A tryptophan on a helix of the regulatory protein RecX from Ferrimonas, with a tyrosine in the adjoining loop, marked the site addressed by an 85-residue minibinder. All structures, and all verdicts on whether a mutation helped or hurt binding, were computed rather than measured.

Target sequence: MSVIQTAVGILSRRDHSKAELKQKLHQRGFSVSEIEESVAQCDEWGYLDDGRFAMGYARSRALSGQGPQKIRQELKLKRVAPHLIEAALNQSELDWWQLCGDLAERRAHKFDLCDYHGRQKAFRFLMGRGFESDQIREALSALQQD

Starting binder: PEEIKREVREILKKLQGIAADEGATEEEKERRKKSLIEEAKALQKKAAPYPAFYDLLEEVIKVIGLSDEEIAKAFDRLMEKLMRQ

Structure prediction before any mutation:
Amino acid sequence: MSVIQTAVGILSRRDHSKAELKQKLHQRGFSVSEIEESVAQCDEWGYLDDGRFAMGYARSRALSGQGPQKIRQELKLKRVAPHLIEAALNQSELDWWQLCGDLAERRAHKFDLCDYHGRQKAFRFLMGRGFESDQIREALSALQQD
Amino acid sequence: PEEIKREVREILKKLQGIAADEGATEEEKERRKKSLIEEAKALQKKAAPYPAFYDLLEEVIKVIGLSDEEIAKAFDRLMEKLMRQ
Repeated sequence: MSVIQTAVGILSRRDHSKAELKQKLHQRGFSVSEIEESVAQCDEWGYLDDGRFAMGYARSRALSGQGPQKIRQELKLKRVAPHLIEAALNQSELDWWQLCGDLAERRAHKFDLCDYHGRQKAFRFLMGRGFESDQIREALSALQQD
Repeated sequence: PEEIKREVREILKKLQGIAADEGATEEEKERRKKSLIEEAKALQKKAAPYPAFYDLLEEVIKVIGLSDEEIAKAFDRLMEKLMRQ
């Protein structure tokens, strides 16, 4: 199967960043020149769009409980341009304050929020998910107001 | 007309995806091809005001019924026809 047929086959299953597709084609044993040619052709056909990829990626990761700082780093590793990353993170479908609060509420039973150490553990958990400090503070304060 | 072109592009991507799927059984591929034919026929009705897209979709529907090798050979030709629209 040619490099272009393989590339379109990969893209038919889900969206990819350009860098992600290049990596998969490299793993399939195609040469650098074959990969670059097929990626350019898929781009021209509209089958590749790093902005569209970033938008969908951010939505999917947010729904699984990941915060904006973690998603930003993941998109950087996928070689998405910074302005496309920020556009994806600022899309109207993503309310990070609400998403942080929703996650904190779902996990409230795992932490003793009346206890200082329990509150610190909850903070570290949400920070590890990639939420920002002000988002976390608001989320935890809301839960403590009954 | 730009929206119809985009939808035809998606049908062609799905078609090549079926032909390229080495892990799928023949029964799975036939089910996906039948579903894709229905999608293409629905789009062809929307494309009635645009004879070039209508005729291209008729050709696409015929190609879906072919073998995986024949689909792969036809893909480049069909994509070239689409991009000229």

From binder helix 1, Arg9 hydrogen-bonded to target Trp45 and Tyr47, while Lys13, Gln16 and Ala20 lay along the target's N-terminal segment. From helix 4, Phe75, Met79 and Met83 gathered around target Trp45. Each mutant was built from and compared with the reference, the best binder so far.

The first mutant combined p.Gly17Ala, where helix 1 grazed target Gly9 and Ser12, with p.Met83Glu, at a contact with target Trp45. In silico, the pair lowered affinity. No reliable pose emerged; a carboxylate may have been a poor substitute for methionine against the indole.

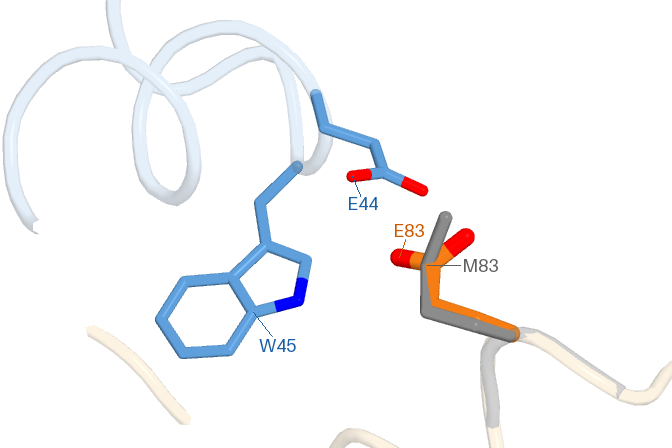
Mutation p.Met83Glu overlaid on the reference pose near Glu44 and Trp45, with the old side chain gray, the new one orange and target residues blue. These views use one predicted model apiece and draw its polar contacts as dashes; a bond that most other predictions lack is treated as absent in the text.

Mutations p.Lys13Ser and p.Asp21Trp replaced a lysine resting on target Ser12 and Tyr47 and a loop aspartate skimming target Arg13. They were a predicted loss for binding. The binder could not be placed confidently, perhaps because serine lacked lysine's long aliphatic stem.

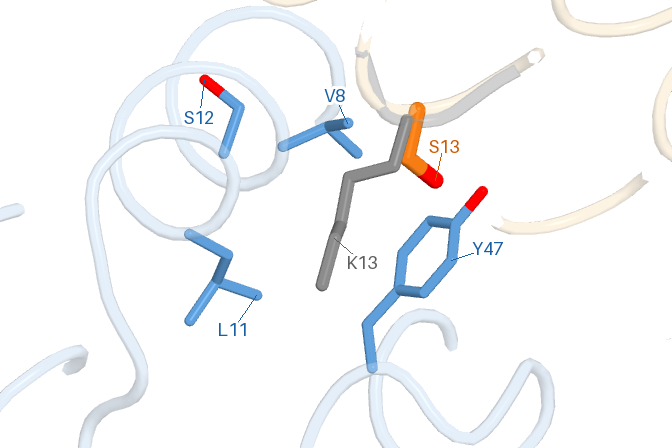
Mutation p.Lys13Ser overlaid on the reference pose near target Val8, Leu11, Ser12 and Tyr47.

Mutations p.Leu12Met and p.Glu80Arg altered a helix 1 leucine brushing target Tyr47 and a helix 4 glutamate without steady target contact. The binder showed a computed gain in affinity and became the reference. Met12 still only brushed Tyr47, Arg80 found no steady partner, and binder Arg9 stopped packing against Tyr47, so the contacts left the gain unexplained.

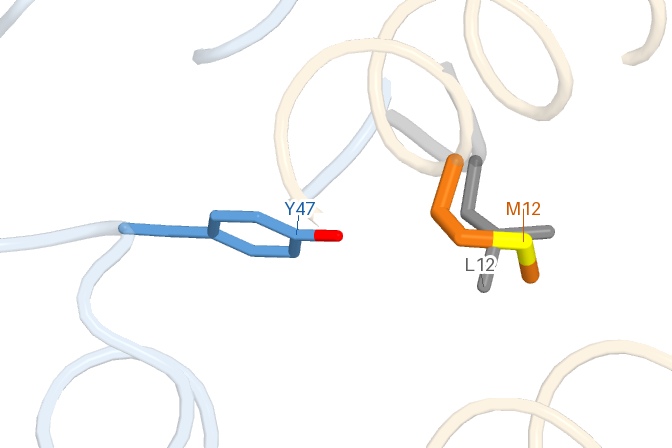
Mutation p.Leu12Met beside target Tyr47.

Next, p.Ala52Pro changed a helix 3 residue outside the interface, and p.Ala72Asn a helix 4 residue lying against target Gln5. In our computational screen, the pair was predicted to weaken binding greatly. With no dependable pose, the cause remained unclear.

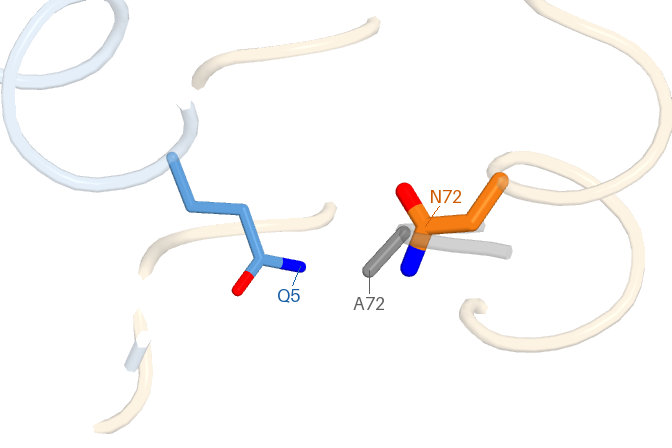
Mutation p.Ala72Asn beside target Gln5.

Mutation p.Ala52Pro was then paired with p.Gln16Met, at a glutamine packed against target Gln5 and Val8. Computationally, this mutant bound more favorably than the reference and replaced it. Met16 kept both partners and Pro52 made no steady contact. A nonpolar side chain plausibly suited the valine better, although its contribution was not isolated.

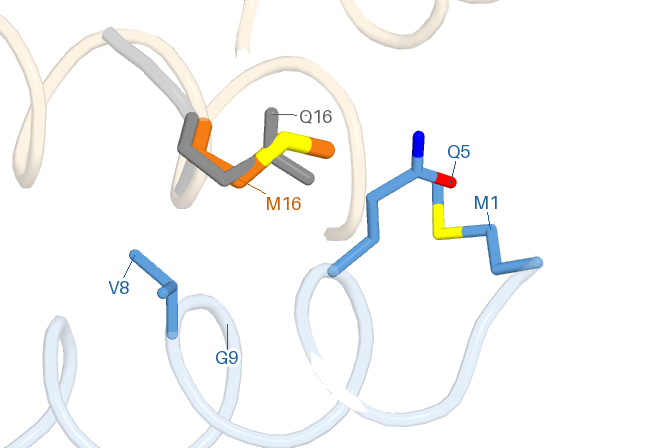
Mutation p.Gln16Met among target Met1, Gln5, Val8 and Gly9.

Mutations p.Met79Pro and p.Met83Leu replaced two methionines covering target Trp45, the former also reaching Tyr47. In silico, affinity fell sharply. No credible pose remained, possibly because proline both disturbed helix 4 and withdrew a long side chain from the aromatic pair.

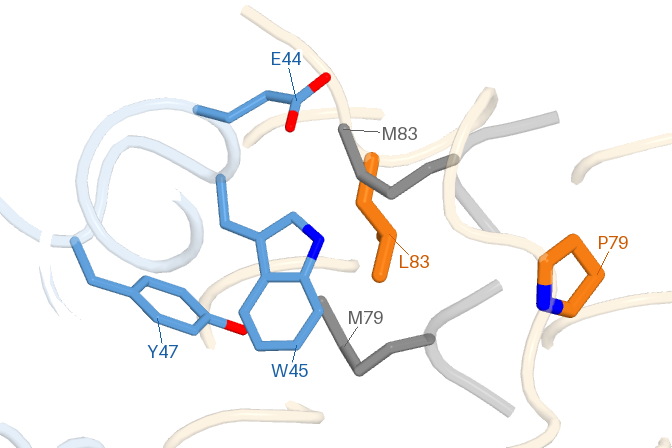
Mutations p.Met79Pro and p.Met83Leu near target Glu44, Trp45 and Tyr47.

Mutation p.Gly17Tyr, facing target Gly9 and Ser12, accompanied p.Ala72Thr, at an alanine that now made a backbone hydrogen bond to target Gln5. They were a large predicted loss for binding. Placement was uncertain; the ring may have lacked room where glycine had approached the target helix.

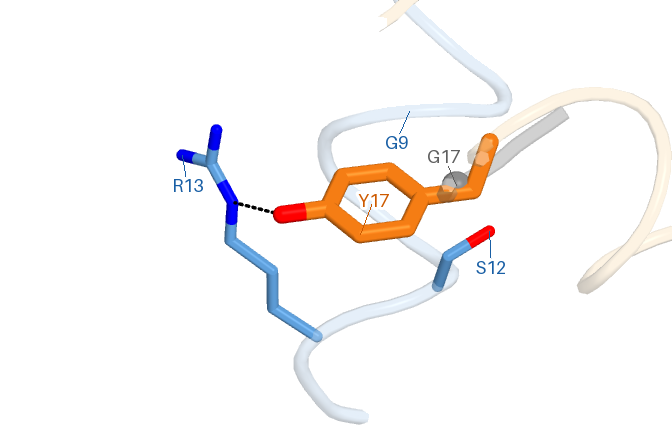
Mutation p.Gly17Tyr near target Gly9, Ser12 and Arg13.

Mutations p.Met12Ile and p.Met16Lys changed a marginal contact with target Tyr47 and the packing against target Gln5 and Val8, respectively. The binder showed a steep loss in modelled affinity. It had no trustworthy pose, and placing a charge beside the valine was one plausible cost.

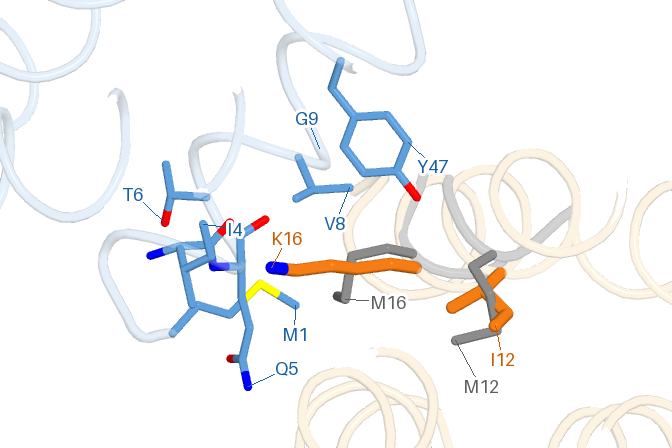
Mutations p.Met12Ile and p.Met16Lys overlaid on the reference pose near target Gln5, Val8 and Tyr47.

Mutation p.Lys13Glu reversed the charge of a residue now lying across target Leu11, Ser12 and Tyr47, while p.Lys73Arg altered a glancing contact with target Gln5. The screen predicted much weaker binding. No pose was convincing; like serine, glutamate may have failed to reproduce the packing of binder Lys13.

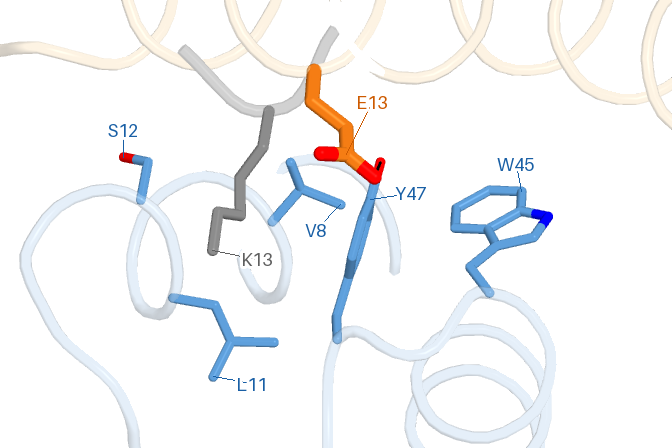
Mutation p.Lys13Glu near target Leu11, Ser12 and Tyr47.

The reversion p.Met12Leu, beside target Tyr47, was combined with p.Met79Pro, at the methionine spanning target Trp45 and Tyr47. Computationally, this mutant bound far less favorably than the reference. Leu12 still grazed Tyr47 and Pro79 met both aromatics, but the pose shifted. Binder Met16 traded target Gln5 for Tyr47, and binder Arg9 lost its hydrogen bonds and neared the like-charged target Arg52, which probably contributed to the loss.

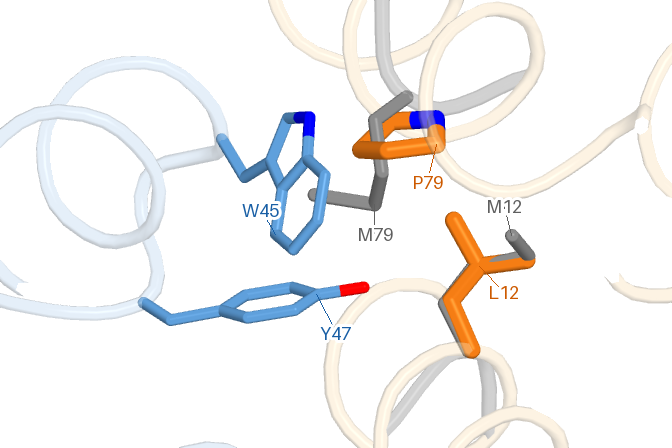
Mutations p.Met79Pro and p.Met12Leu near target Trp45 and Tyr47, with the reference overlaid on the new pose.

Mutations p.Ala72Asn and p.Asp76Leu replaced the alanine bonded to target Gln5 and a helix 4 aspartate scarcely reaching target Ile4. In silico, they raised affinity, and both were carried forward. Asn72 hydrogen-bonded to and packed against Gln5, while Leu76 joined the cluster around target Trp45. Amide pairing and added nonpolar cover could each have helped. Asn72 and Pro52 now coexisted, so their earlier joint failure apparently depended on context.

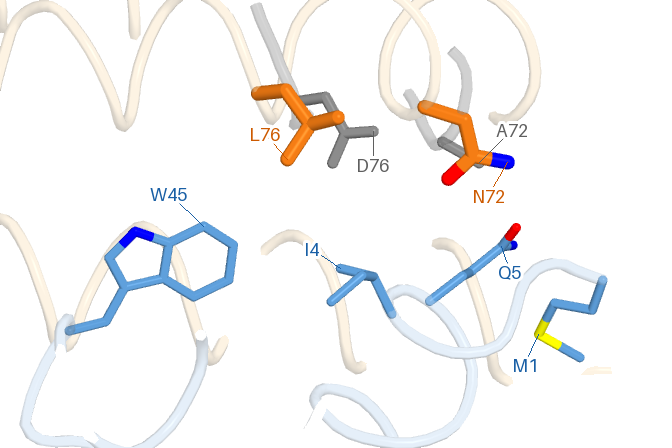
Mutations p.Ala72Asn and p.Asp76Leu near target Met1, Ile4, Gln5 and Trp45.

Mutations p.Gly17Leu and p.Leu76Tyr enlarged the glycine opposite target Gly9 and Ser12 and the leucine against target Trp45. They were a heavy predicted loss for binding. No reliable pose was found, and crowding at either position was conceivable.

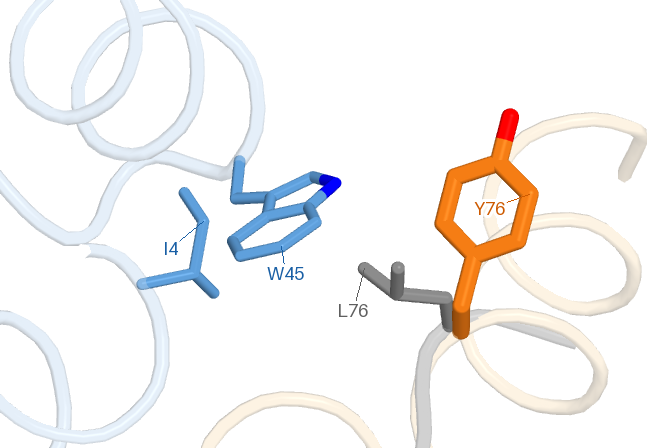
Mutation p.Leu76Tyr overlaid on the reference pose near target Ile4 and Trp45.

Mutation p.Ala20Thr, at an alanine lightly touching target Met1, Gln5 and Gly9, came with p.Met83Glu, next to target Trp45. The binder showed a large drop in computed affinity. It adopted a different pose, with Thr20 against Trp45 and Glu83 just reaching target Ser12, again suggesting that glutamate was unwelcome beside the indole.

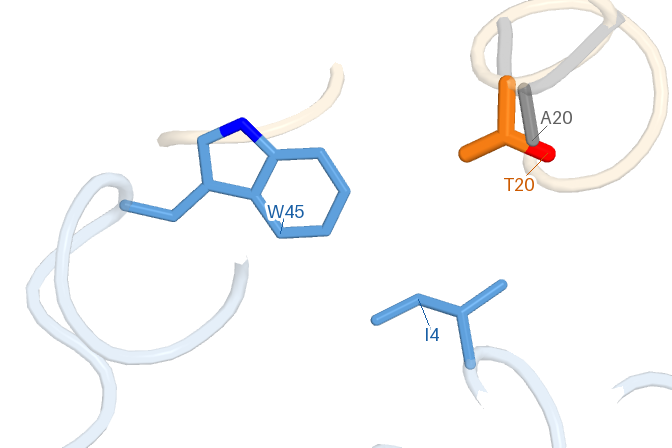
Mutation p.Ala20Thr near target Ile4 and Trp45, with the reference overlaid on the new pose.

Mutations p.Glu22Val and p.Met79Leu replaced a loop residue resting on target Met1 and the methionine bridging target Trp45 and Tyr47. In our screen, they were predicted to weaken binding. Val22 hardly reached Met1, and Leu79 retained only Trp45, although binder Arg9 regained packing against Tyr47. Both replacements may simply have been too short.

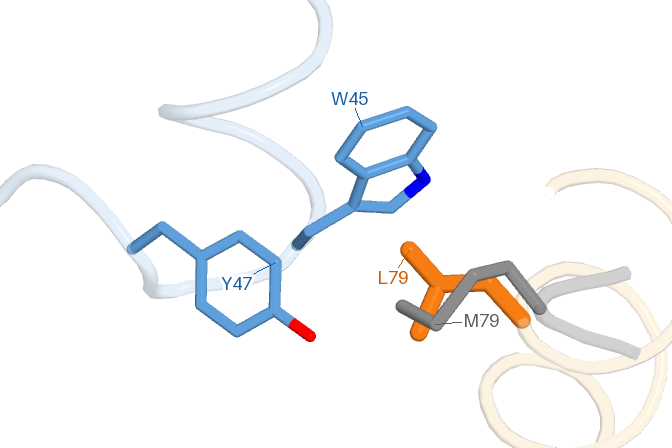
Mutation p.Met79Leu beside target Trp45 and Tyr47.

Mutation p.Gly17Gln, opposite target Gly9 and Ser12, was joined by p.Asn72His, at the hydrogen-bond partner of target Gln5. Computationally, the mutant bound much less favorably than the reference. Its pose was unresolved; added bulk on helix 1 or loss of the amide pairing might have been responsible.

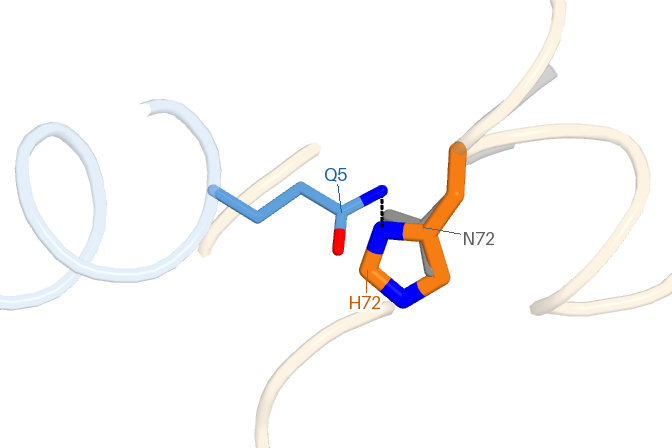
Mutation p.Asn72His beside target Gln5.

Mutations p.Gly17Ser and p.Ala20Leu enlarged two small residues that together skimmed target Met1, Gln5, Gly9 and Ser12. In silico, affinity fell steeply. Ser17 grazed Ser12, Leu20 packed against Met1 and Gln5, and binder Arg9 gained packing with target Trp45. However, binder Lys13, Met16 and Glu22 lost their packing with target Leu11, Gln5 and Met1, respectively, as though the added bulk had wedged the helices apart.

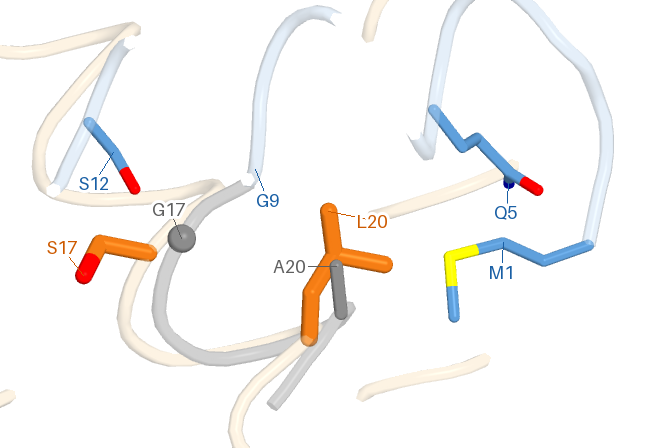
Mutations p.Gly17Ser and p.Ala20Leu near target Met1, Gln5, Gly9 and Ser12.

The best design carried p.Leu12Met, p.Gln16Met, p.Ala52Pro, p.Ala72Asn, p.Asp76Leu and p.Glu80Arg. It was predicted to bind far better than the starting binder, through a confidently modelled interface.

Final binder: PEEIKREVREIMKKLMGIAADEGATEEEKERRKKSLIEEAKALQKKAAPYPPFYDLLEEVIKVIGLSDEEINKAFLRLMRKLMRQ

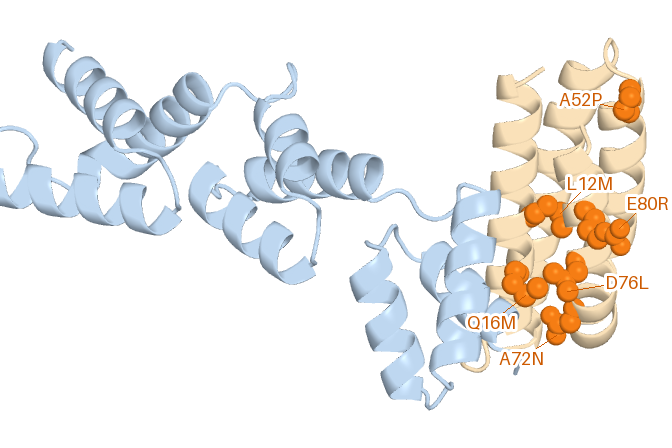
The final complex, with the target pale blue, the binder pale orange and side chains differing from the start as orange spheres.

Overall, the predictions favored nonpolar cover for target Trp45 from binder Phe75, Leu76, Met79 and Met83, with Met79 long enough to reach target Tyr47 too. On helix 1, they favored hydrogen bonding by Arg9, the long stem of Lys13, and a nonpolar Met16 against target Gln5 and Val8. Binder Asn72 supplied an amide partner for Gln5, and Glu22 reached target Met1. Because mutations came in pairs, individual preferences remained inferences. With that caveat, the predictions argued against enlarging binder Gly17 or Ala20, shortening Lys13, or introducing lysine at position 16, proline at 79 or glutamate at 83.